Substitutions in a minibinder against the Dok-7 PH domain

The target is the PH domain of protein Dok-7 from Takifugu rubripes.

Target sequence: SVVVEGYARLRDGKKWKTRWLVLRKPSPVADCLLLLVFKDKSDKVQGNKERLSATLEELCGLEVGPWYEGVAFTLAILCLTQTTLLGFDSKEALLAWDARLRYSLG

Starting binder sequence: DREKEVIREMIRNIREVPSEIREDAARDPGRIVVITFPVPGYGGIAKGFSARSRRAIRQLKDYLSFFVSSYPNYEVVFVDD

Here is the predicted structure of the unmutated complex.
């Protein structure tokens, strides 16, 4: 049920913060995504509680963004419940996340 | 739900702006372009919306500002309804 996971920069207010992110479907037929945010990979692997969880309802858009504030590769997840801004250190990472998310949403 | 429908419409309109900027920026790189973007106003169409919905609208405004600010010749101005 995990669509994609790994380190990415997460926009938190006015700062980029590096987090281990897990985007998963709650079930194979779900039309929403769960976003789980961990401080680092070891917290996720050890089963420690996430720092934040959010349900991304009704994904309306997935937009590849421009360079901004030291992050060359950005991706915006536009949902009715929230907007999530992600940053990556490589184009390869950005494209992999974009592709997996688009595939999981149909 | 009416709050969701309003937010969905805002998202639809926002998604068109990045494409317009990319096409326009390739055409005339020397001019300043000001994008006037209407948003659901908390004194109007979004009056009485839940805190969750107001946060979602604010995040969308922040996203568009974020995207537009990466283009040096572009600015966005939000107009409340």
């Amino acid at each position: 049920s995990v669509v994609v996971e790994g380190y990415a920069r997460l926009r938190d207010g006015k700062k980029w913060k590096t987090r281990w992110l897990v985007l998963r479907k709650p079930s194979p037929v779900a039309d929403c995504l769960l976003l789980l945010v961990f401080k680092d990979k070891s917290d996720k692997v050890q089963g420690n509680k996430e720092r934040l969880s959010a349900t991304l309802e009704e994904l309306c858009g997935l937009e590849v963004g421009p360079w901004y504030e030291g992050v060359a590769f950005t991706l915006a997840i536009l949902c009715l419940t929230q907007t999530t801004l992600l940053g990556f250190d490589s184009k390869e990472a950005l494209l992999a996340w974009d592709a997996r998310l688009r595939y999981s949403l149909g | 739900d009416r709050e969701k429908e309003v937010i969905r419409e805002m998202i639809r309109n926002i998604r068109e702006v990045p494409s317009e900027i990319r096409e326009d920026a390739a055409r005339d790189p020397g001019r300043i372009v000001v994008i006037t973007f209407p948003v659901p106003g908390y004194g109007g169409i979004a009056k009485g919306f839940s805190a969750r919905s107001r946060r979602a609208i604010r995040q969308l405004k922040d996203y568009l500002s974020f995207f537009v600010s990466s283009y040096p010749n572009y600015e966005v101005v939000f107009v409340d309804d």

Every structure and every binding outcome described here is a computer prediction, and none has been measured.

The first design makes Arg8Lys+Arg15Asn in helix 1 of the starting binder, which serves as the baseline. Predicted binding is much weaker. In the baseline, Arg8 forms a salt bridge with target Glu58 and rests on target Leu80. Arg15 hydrogen-bonds to the backbone of target Cys60, lies against the target's Cys60, Gly61 and Leu78, and pairs with its Glu63. The variant cannot be placed reliably, so its contacts are unknown. Lysine keeps the charge, whereas asparagine gives up both charge and reach, making position 15 the likelier cause.

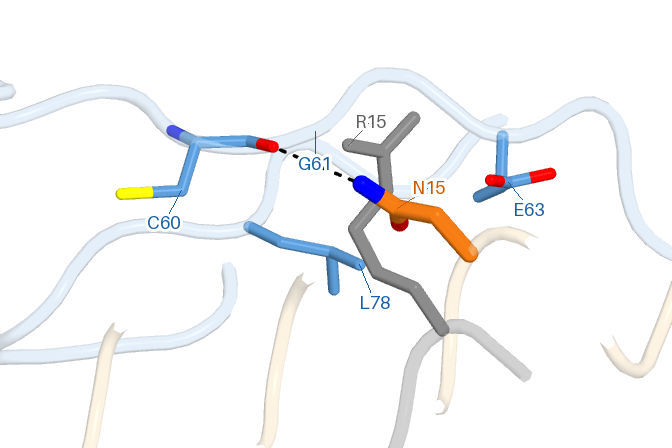
Arg15Asn is shown with target Cys60, Gly61, Glu63 and Leu78, with the old side chain in gray, the new one in orange and the target's residues in blue. Only one of the repeated predictions is pictured each time, with dashes for its possible hydrogen bonds; the discussion ignores those that don't recur across predictions.

Pro18Leu+Val76Leu alters helix 1 and strand 2 of the binder, and predicted affinity increases. Pro18 has no lasting contact with the target, but Leu18 lies against target Glu63. Binder position 76 makes no steady contact as either residue. Elsewhere, binder Arg22 gains a salt bridge to target Glu63 and binder Ser70 a hydrogen bond to the backbone of target Trp67, while binder Tyr63 leaves target Leu85. Leucine may both add packing and suit the helix better than proline, although the two substitutions are not separated. This design becomes the baseline.

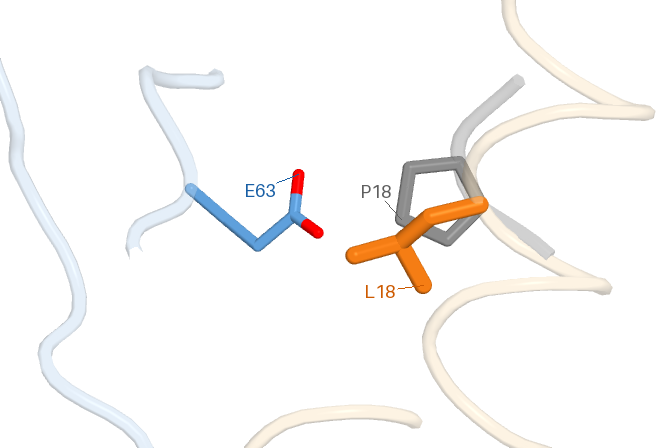
Pro18Leu is shown beside target Glu63.

With Ser19Arg+Tyr63Phe, predicted binding is about the same. Neither serine nor arginine at position 19 of helix 1 engages the target consistently. In helix 2, Phe63 keeps the tyrosine's contacts with target Ala76 and Leu78 but loses target Thr83. The ring therefore seems to matter more than the hydroxyl here, unless the two substitutions offset each other. The baseline is unchanged.

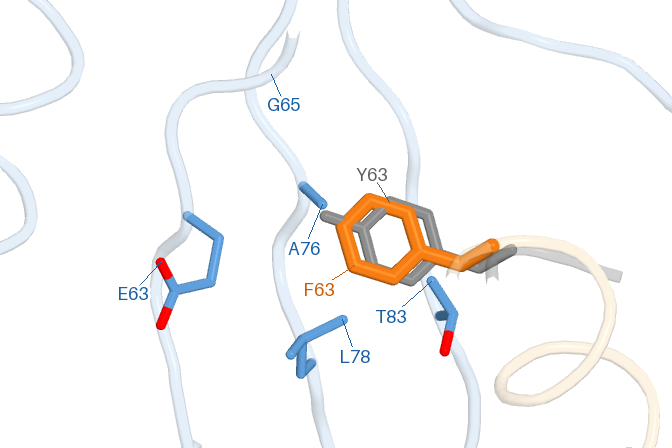
Tyr63Phe is shown among target Glu63, Gly65, Ala76, Leu78 and Thr83.

Leu60Phe, in helix 2, scores below the baseline and is dropped. Leu60 only grazes target Leu78 and Thr83, whereas the larger ring reaches target Leu80. Binder Lys4 gains a salt bridge to target Glu58, but binder Ile11 loses target Leu78, and binder Gln59 loses both its contact with target Gln82 and its hydrogen bond to the backbone of target Thr83. The extra bulk appears to unsettle neighbours that already fit well.

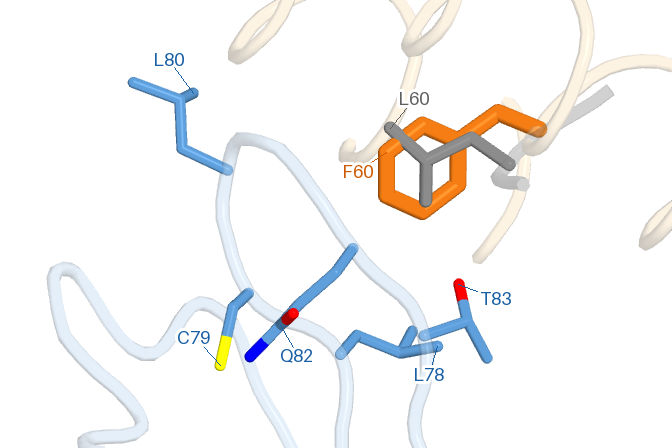
Leu60Phe is shown with target Leu78, Cys79, Leu80, Gln82 and Thr83.

The next design, Leu18Ala+Gln59Phe, changes one residue in each helix, and the modelled interaction gets much weaker. No dependable binding geometry emerges. Alanine is probably too short to replace Leu18 against target Glu63, and the phenylalanine side chain cannot supply the hydrogen bond that Gln59, lying along target Gln82, makes to the backbone of target Thr83. Either loss could contribute, and neither substitution is kept.

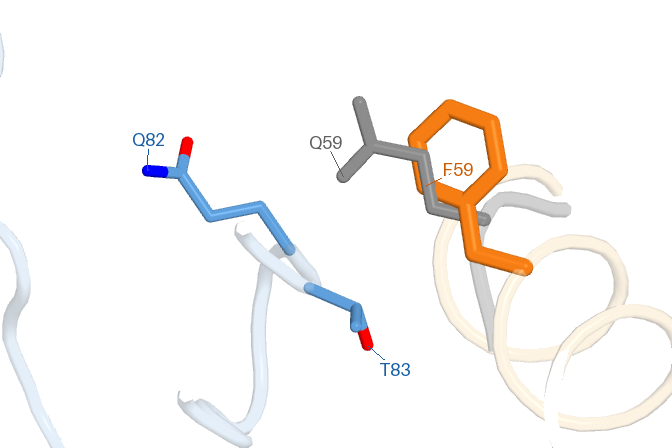
Gln59Phe is shown beside target Gln82 and Thr83.

Lys4Thr+Arg15Tyr, both in helix 1, is predicted to be very harmful. In the baseline, Lys4 pairs with target Glu57 and touches target Leu80, while Arg15 links the target's Cys60 backbone to its Glu63 carboxylate. The variant's position on the target is too uncertain to read. It removes two positive charges that face acidic residues, a plausible cost, and tyrosine is a poor mimic of arginine's flexible stem and multiple hydrogen-bond donors. The baseline stands.

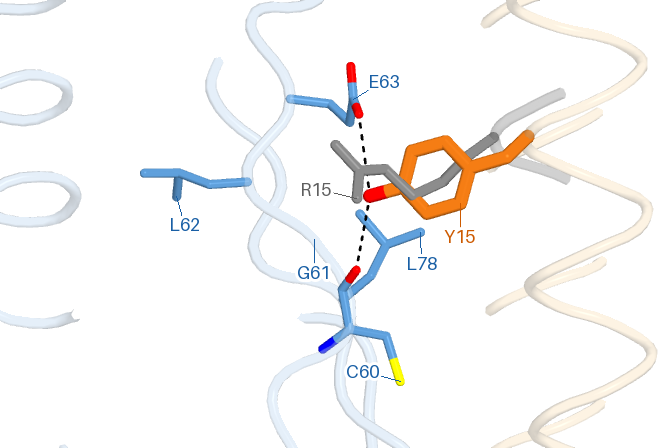
Arg15Tyr is shown with target Cys60, Gly61, Leu62, Glu63 and Leu78.

For Leu18Ala+Tyr63Thr, predicted affinity decreases sharply. Ala18 no longer reaches target Glu63. Thr63 retains target Thr83 but gives up the target's Ala76 and Leu78, which the aromatic ring covers. A new contact between binder Phe67 and target Glu63 does not compensate. Shortening both side chains probably leaves the interface underfilled, and the design is set aside.

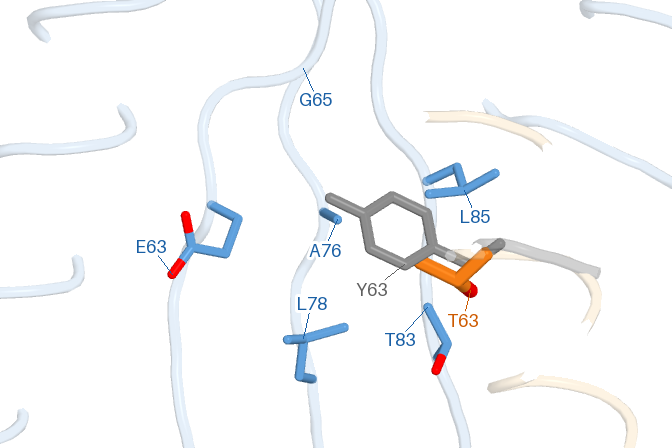
Tyr63Thr is shown among target Glu63, Gly65, Ala76, Leu78, Thr83 and Leu85.

Arg8Ser+Leu18Phe, in helix 1, gives weaker predicted binding and is not retained. Ser8 loses the salt bridge to target Glu58 and only brushes target Leu80, while Phe18 meets target Glu63 as leucine does. Binder Lys4 takes up the pairing with target Glu58, binder Arg52 and Ala56 reach target Thr81, and binder Arg15 loses target Gly61. The shortened side chain at position 8 is the most visible cost, though a poorer fit of phenylalanine cannot be excluded.

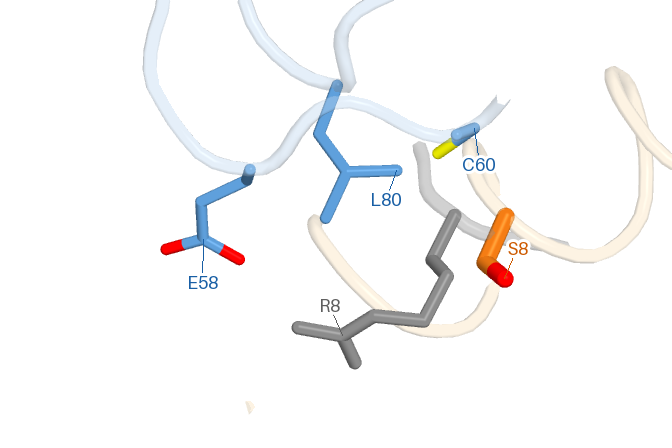
Arg8Ser is shown with target Glu58, Cys60 and Leu80.

Ile7Asn+Arg8Asn, at adjacent positions in helix 1, scores far below the baseline. Both original residues lie against target Leu80, and Arg8 also pairs with target Glu58. The variant has no trustworthy docked arrangement, but two short, neutral amides would be expected to cover an exposed leucine poorly and cannot form a salt bridge. Both substitutions are discarded.

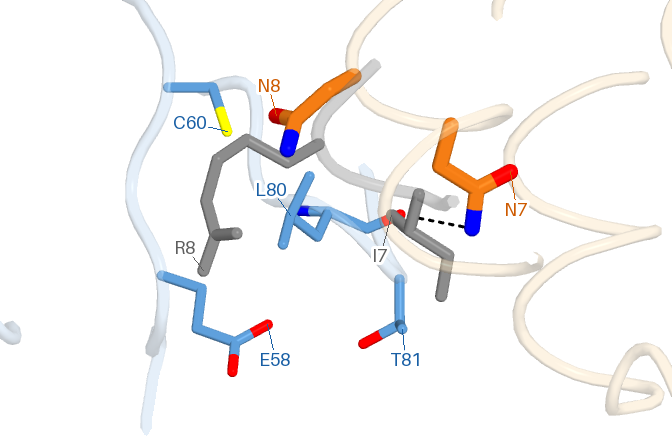
Ile7Asn+Arg8Asn is shown with target Glu58, Cys60, Leu80 and Thr81.

When helix 2 carries Ala56Met+Tyr63Phe, the modelled interaction gets much weaker. Ala56 scarcely meets the target, whereas Met56 spreads over its Leu80, Thr81 and Gln82. Phe63 now holds only target Ala76. Binder Gln59 loses target Gln82 and the backbone of target Thr83, binder Lys4 replaces Arg8 at target Glu58, and binder Arg52 gains target Thr81. Since Tyr63Phe appears harmless alongside Ser19Arg, crowding by methionine, alone or with the missing hydroxyl, is a reasonable explanation. The baseline remains.

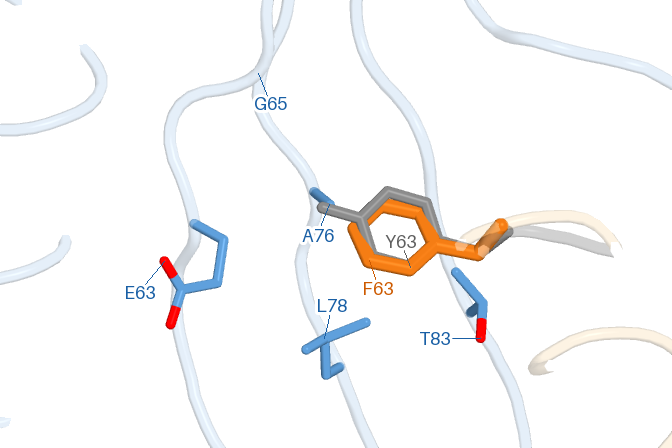
Tyr63Phe is shown with target Glu63, Gly65, Ala76, Leu78 and Thr83.

Ser19Arg+Ile32Pro, in helix 1 and a loop, scores above the baseline. Neither position contacts the target steadily before or after, so direct contacts do not explain the gain. Elsewhere, binder Lys4 pairs with target Glu58, binder Tyr63 regains target Leu85 and binder Phe66 reaches target Trp16, while binder Arg15 loses target Gly61. Proline might stiffen the loop, and arginine might complement the acidic surface, though the earlier design containing Ser19Arg shows no gain. Both substitutions pass into the new baseline.

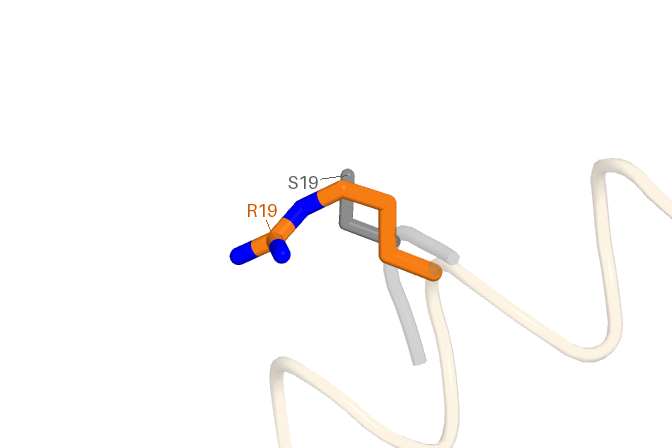
Ser19Arg is shown with no target residue near enough to be drawn.

Leu18Lys+Phe67Asp puts a charge in each helix, and predicted binding is far weaker. Lys18 forms a salt bridge with target Glu63, but binder Arg22 loses its own, so one ion pair merely replaces another. Phe67 covers target Gly65 and Pro66, while Asp67 keeps only the proline, and binder Phe66 loses target Thr74. A carboxylate against this uncharged patch probably sheds water with little in return. The pair is not carried forward.

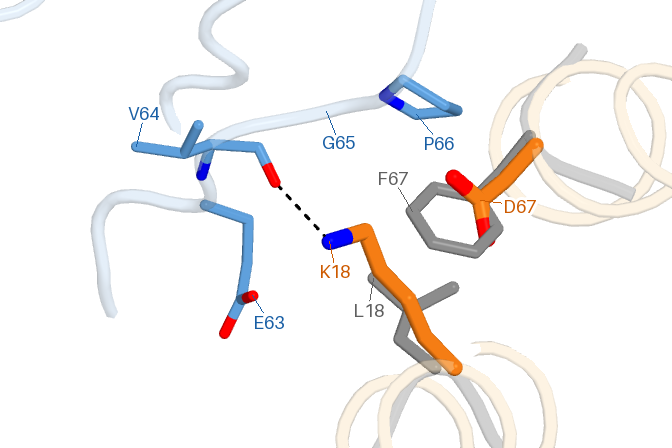
Leu18Lys+Phe67Asp is shown with target Glu63, Val64, Gly65 and Pro66.

The helix 1 pair Ile11Leu+Arg15Lys is predicted to be strongly harmful. Leu11 touches the same target residues as isoleucine: Cys60, Leu78 and Leu80. Lys15 rests on target Cys60 and keeps the hydrogen bond to its backbone, but loses the target's Glu63 and Leu78. Binder Tyr63, Phe66 and Phe67 also lose some packing. This suggests that positive charge alone is insufficient at position 15, where arginine's broad guanidinium can span two partners, although Leu11 may share the cost. The baseline is retained.

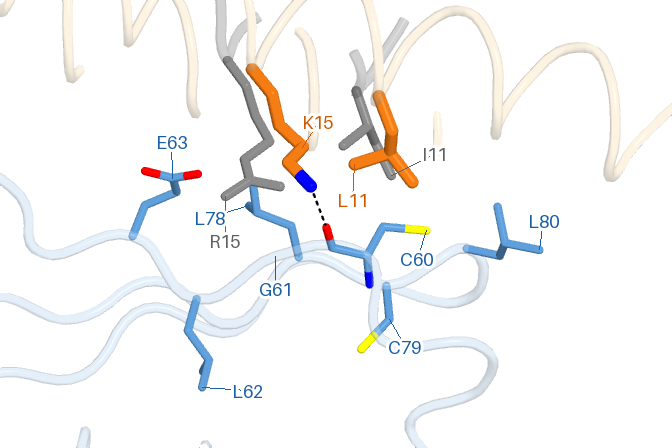
Ile11Leu+Arg15Lys is shown with target Cys60, Gly61, Leu62, Glu63, Leu78, Cys79 and Leu80.

With Gln59Arg+Leu60His in helix 2, predicted affinity decreases. His60 makes new hydrogen bonds to the backbone of target Cys79 and Leu80, but Arg59 only skims target Thr81 and Gln82 and lacks glutamine's bond to the backbone of target Thr83. Binder Ile11 loses target Leu78, as it does with Leu60Phe, and binder Phe66 loses target Trp16 and Thr74. A ring at position 60 again seems to gain local contacts at the expense of the wider fit. Neither substitution is adopted.

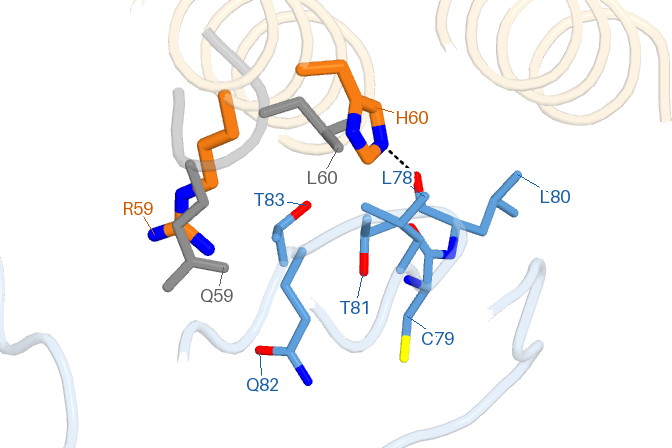
Gln59Arg+Leu60His is shown along the target segment from Leu78 to Thr83.

Arg22Met changes helix 1 alone, and the modelled interaction gets stronger. Arg22 has a salt bridge to target Glu63 and a hydrogen bond to the backbone of target Val64. Methionine gives up both and makes only glancing contact with the target's Val64 and Trp67. However, Tyr71, in a binder loop, now settles against target Trp67 and hydrogen-bonds to its backbone. With binder Arg15 already serving target Glu63, the charge at position 22 may be dispensable, and a neutral side chain may let the loop seat better. This design becomes the baseline.

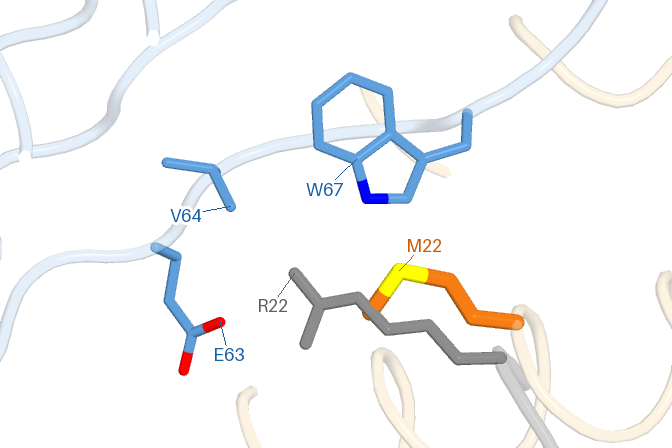
Arg22Met is shown with target Glu63, Val64 and Trp67.

Leu18Ala, made on its own, scores far below the baseline and is rejected. The contact with target Glu63 disappears, and the effect spreads: binder Phe67, Ser70 and Tyr71 lose target Gly65, Val71 and Pro66, respectively. Leucine's bulk appears to support this whole end of the interface. The result also makes Leu18Ala a likely contributor in the two earlier designs that contain it.

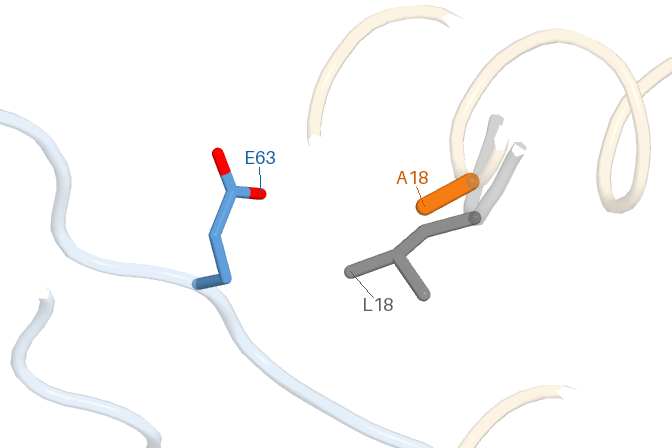
Leu18Ala is shown beside target Glu63.

For Arg52Tyr+Phe66Asn, in helix 2, predicted binding is much weaker. Tyr52 touches target Thr81 as arginine does. Phe66 lies among target Trp16, Pro66, Thr74 and Leu85, and Asn66 exchanges all of these for contact and a hydrogen bond with target Tyr68. Other contacts shift both ways: binder Arg8 recovers target Glu58, for example, while binder Arg15 loses target Leu78. Vacating the largely hydrophobic site is the likelier cause, and the baseline stays.

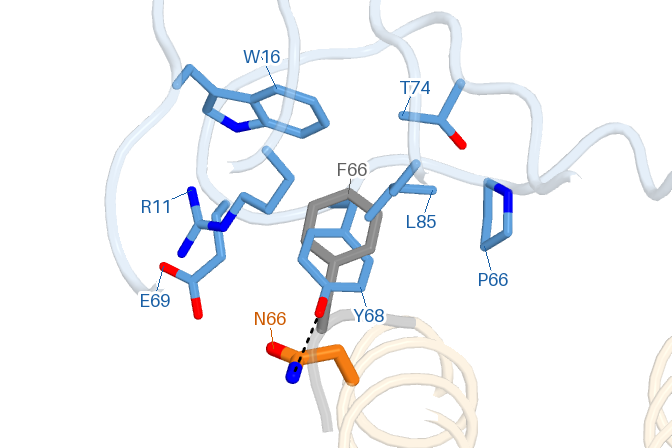
Phe66Asn is shown with target Arg11, Trp16, Pro66, Tyr68, Glu69, Thr74 and Leu85.

The best design overall carries Pro18Leu+Ser19Arg+Arg22Met+Ile32Pro+Val76Leu. Its predicted binding is much stronger than that of the starting binder, and its interface is modelled with confidence. In this complex, binder Arg19 also forms a salt bridge with target Glu63.

Final binder sequence: DREKEVIREMIRNIREVLREIMEDAARDPGRPVVITFPVPGYGGIAKGFSARSRRAIRQLKDYLSFFVSSYPNYELVFVDD

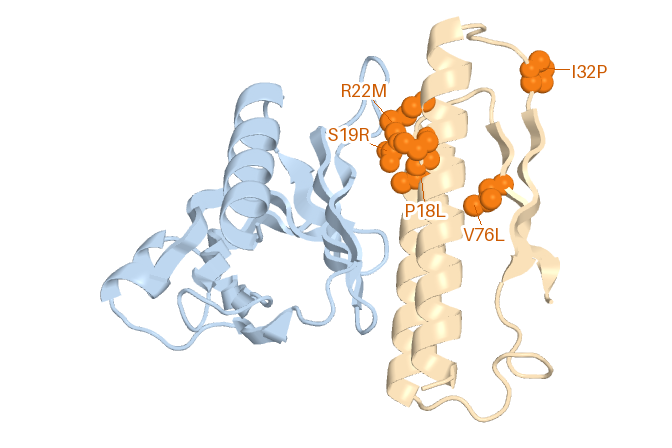
The whole final complex is shown with the target in pale blue, the binder in pale orange and the side chains that differ from the start as orange spheres.

Against this target, the predictions favor a first helix that combines nonpolar packing with long basic side chains. Binder Lys4, Ile7, Arg8 and Ile11 surround target Leu80, with the basic pair available to target Glu58. Arginine is preferred at binder position 15, where it joins the target's Cys60 backbone and Glu63. Leucine is clearly favored over alanine at position 18, and methionine over arginine at position 22.

On the second helix and the loop after it, the predictions favor glutamine at position 59 for the backbone of target Thr83, followed by aromatic rings: at 63 for target Ala76 and Leu78, at 66 for the site between target Trp16 and Leu85, and at 67 and 71 around target Pro66 and Trp67. Many of these preferences are inferred from paired substitutions. The predictions argue against shortening the contacting side chains, replacing the rings with small polar or charged residues, and adding bulk at binder positions 56 and 60, where new contacts come with the loss of established ones.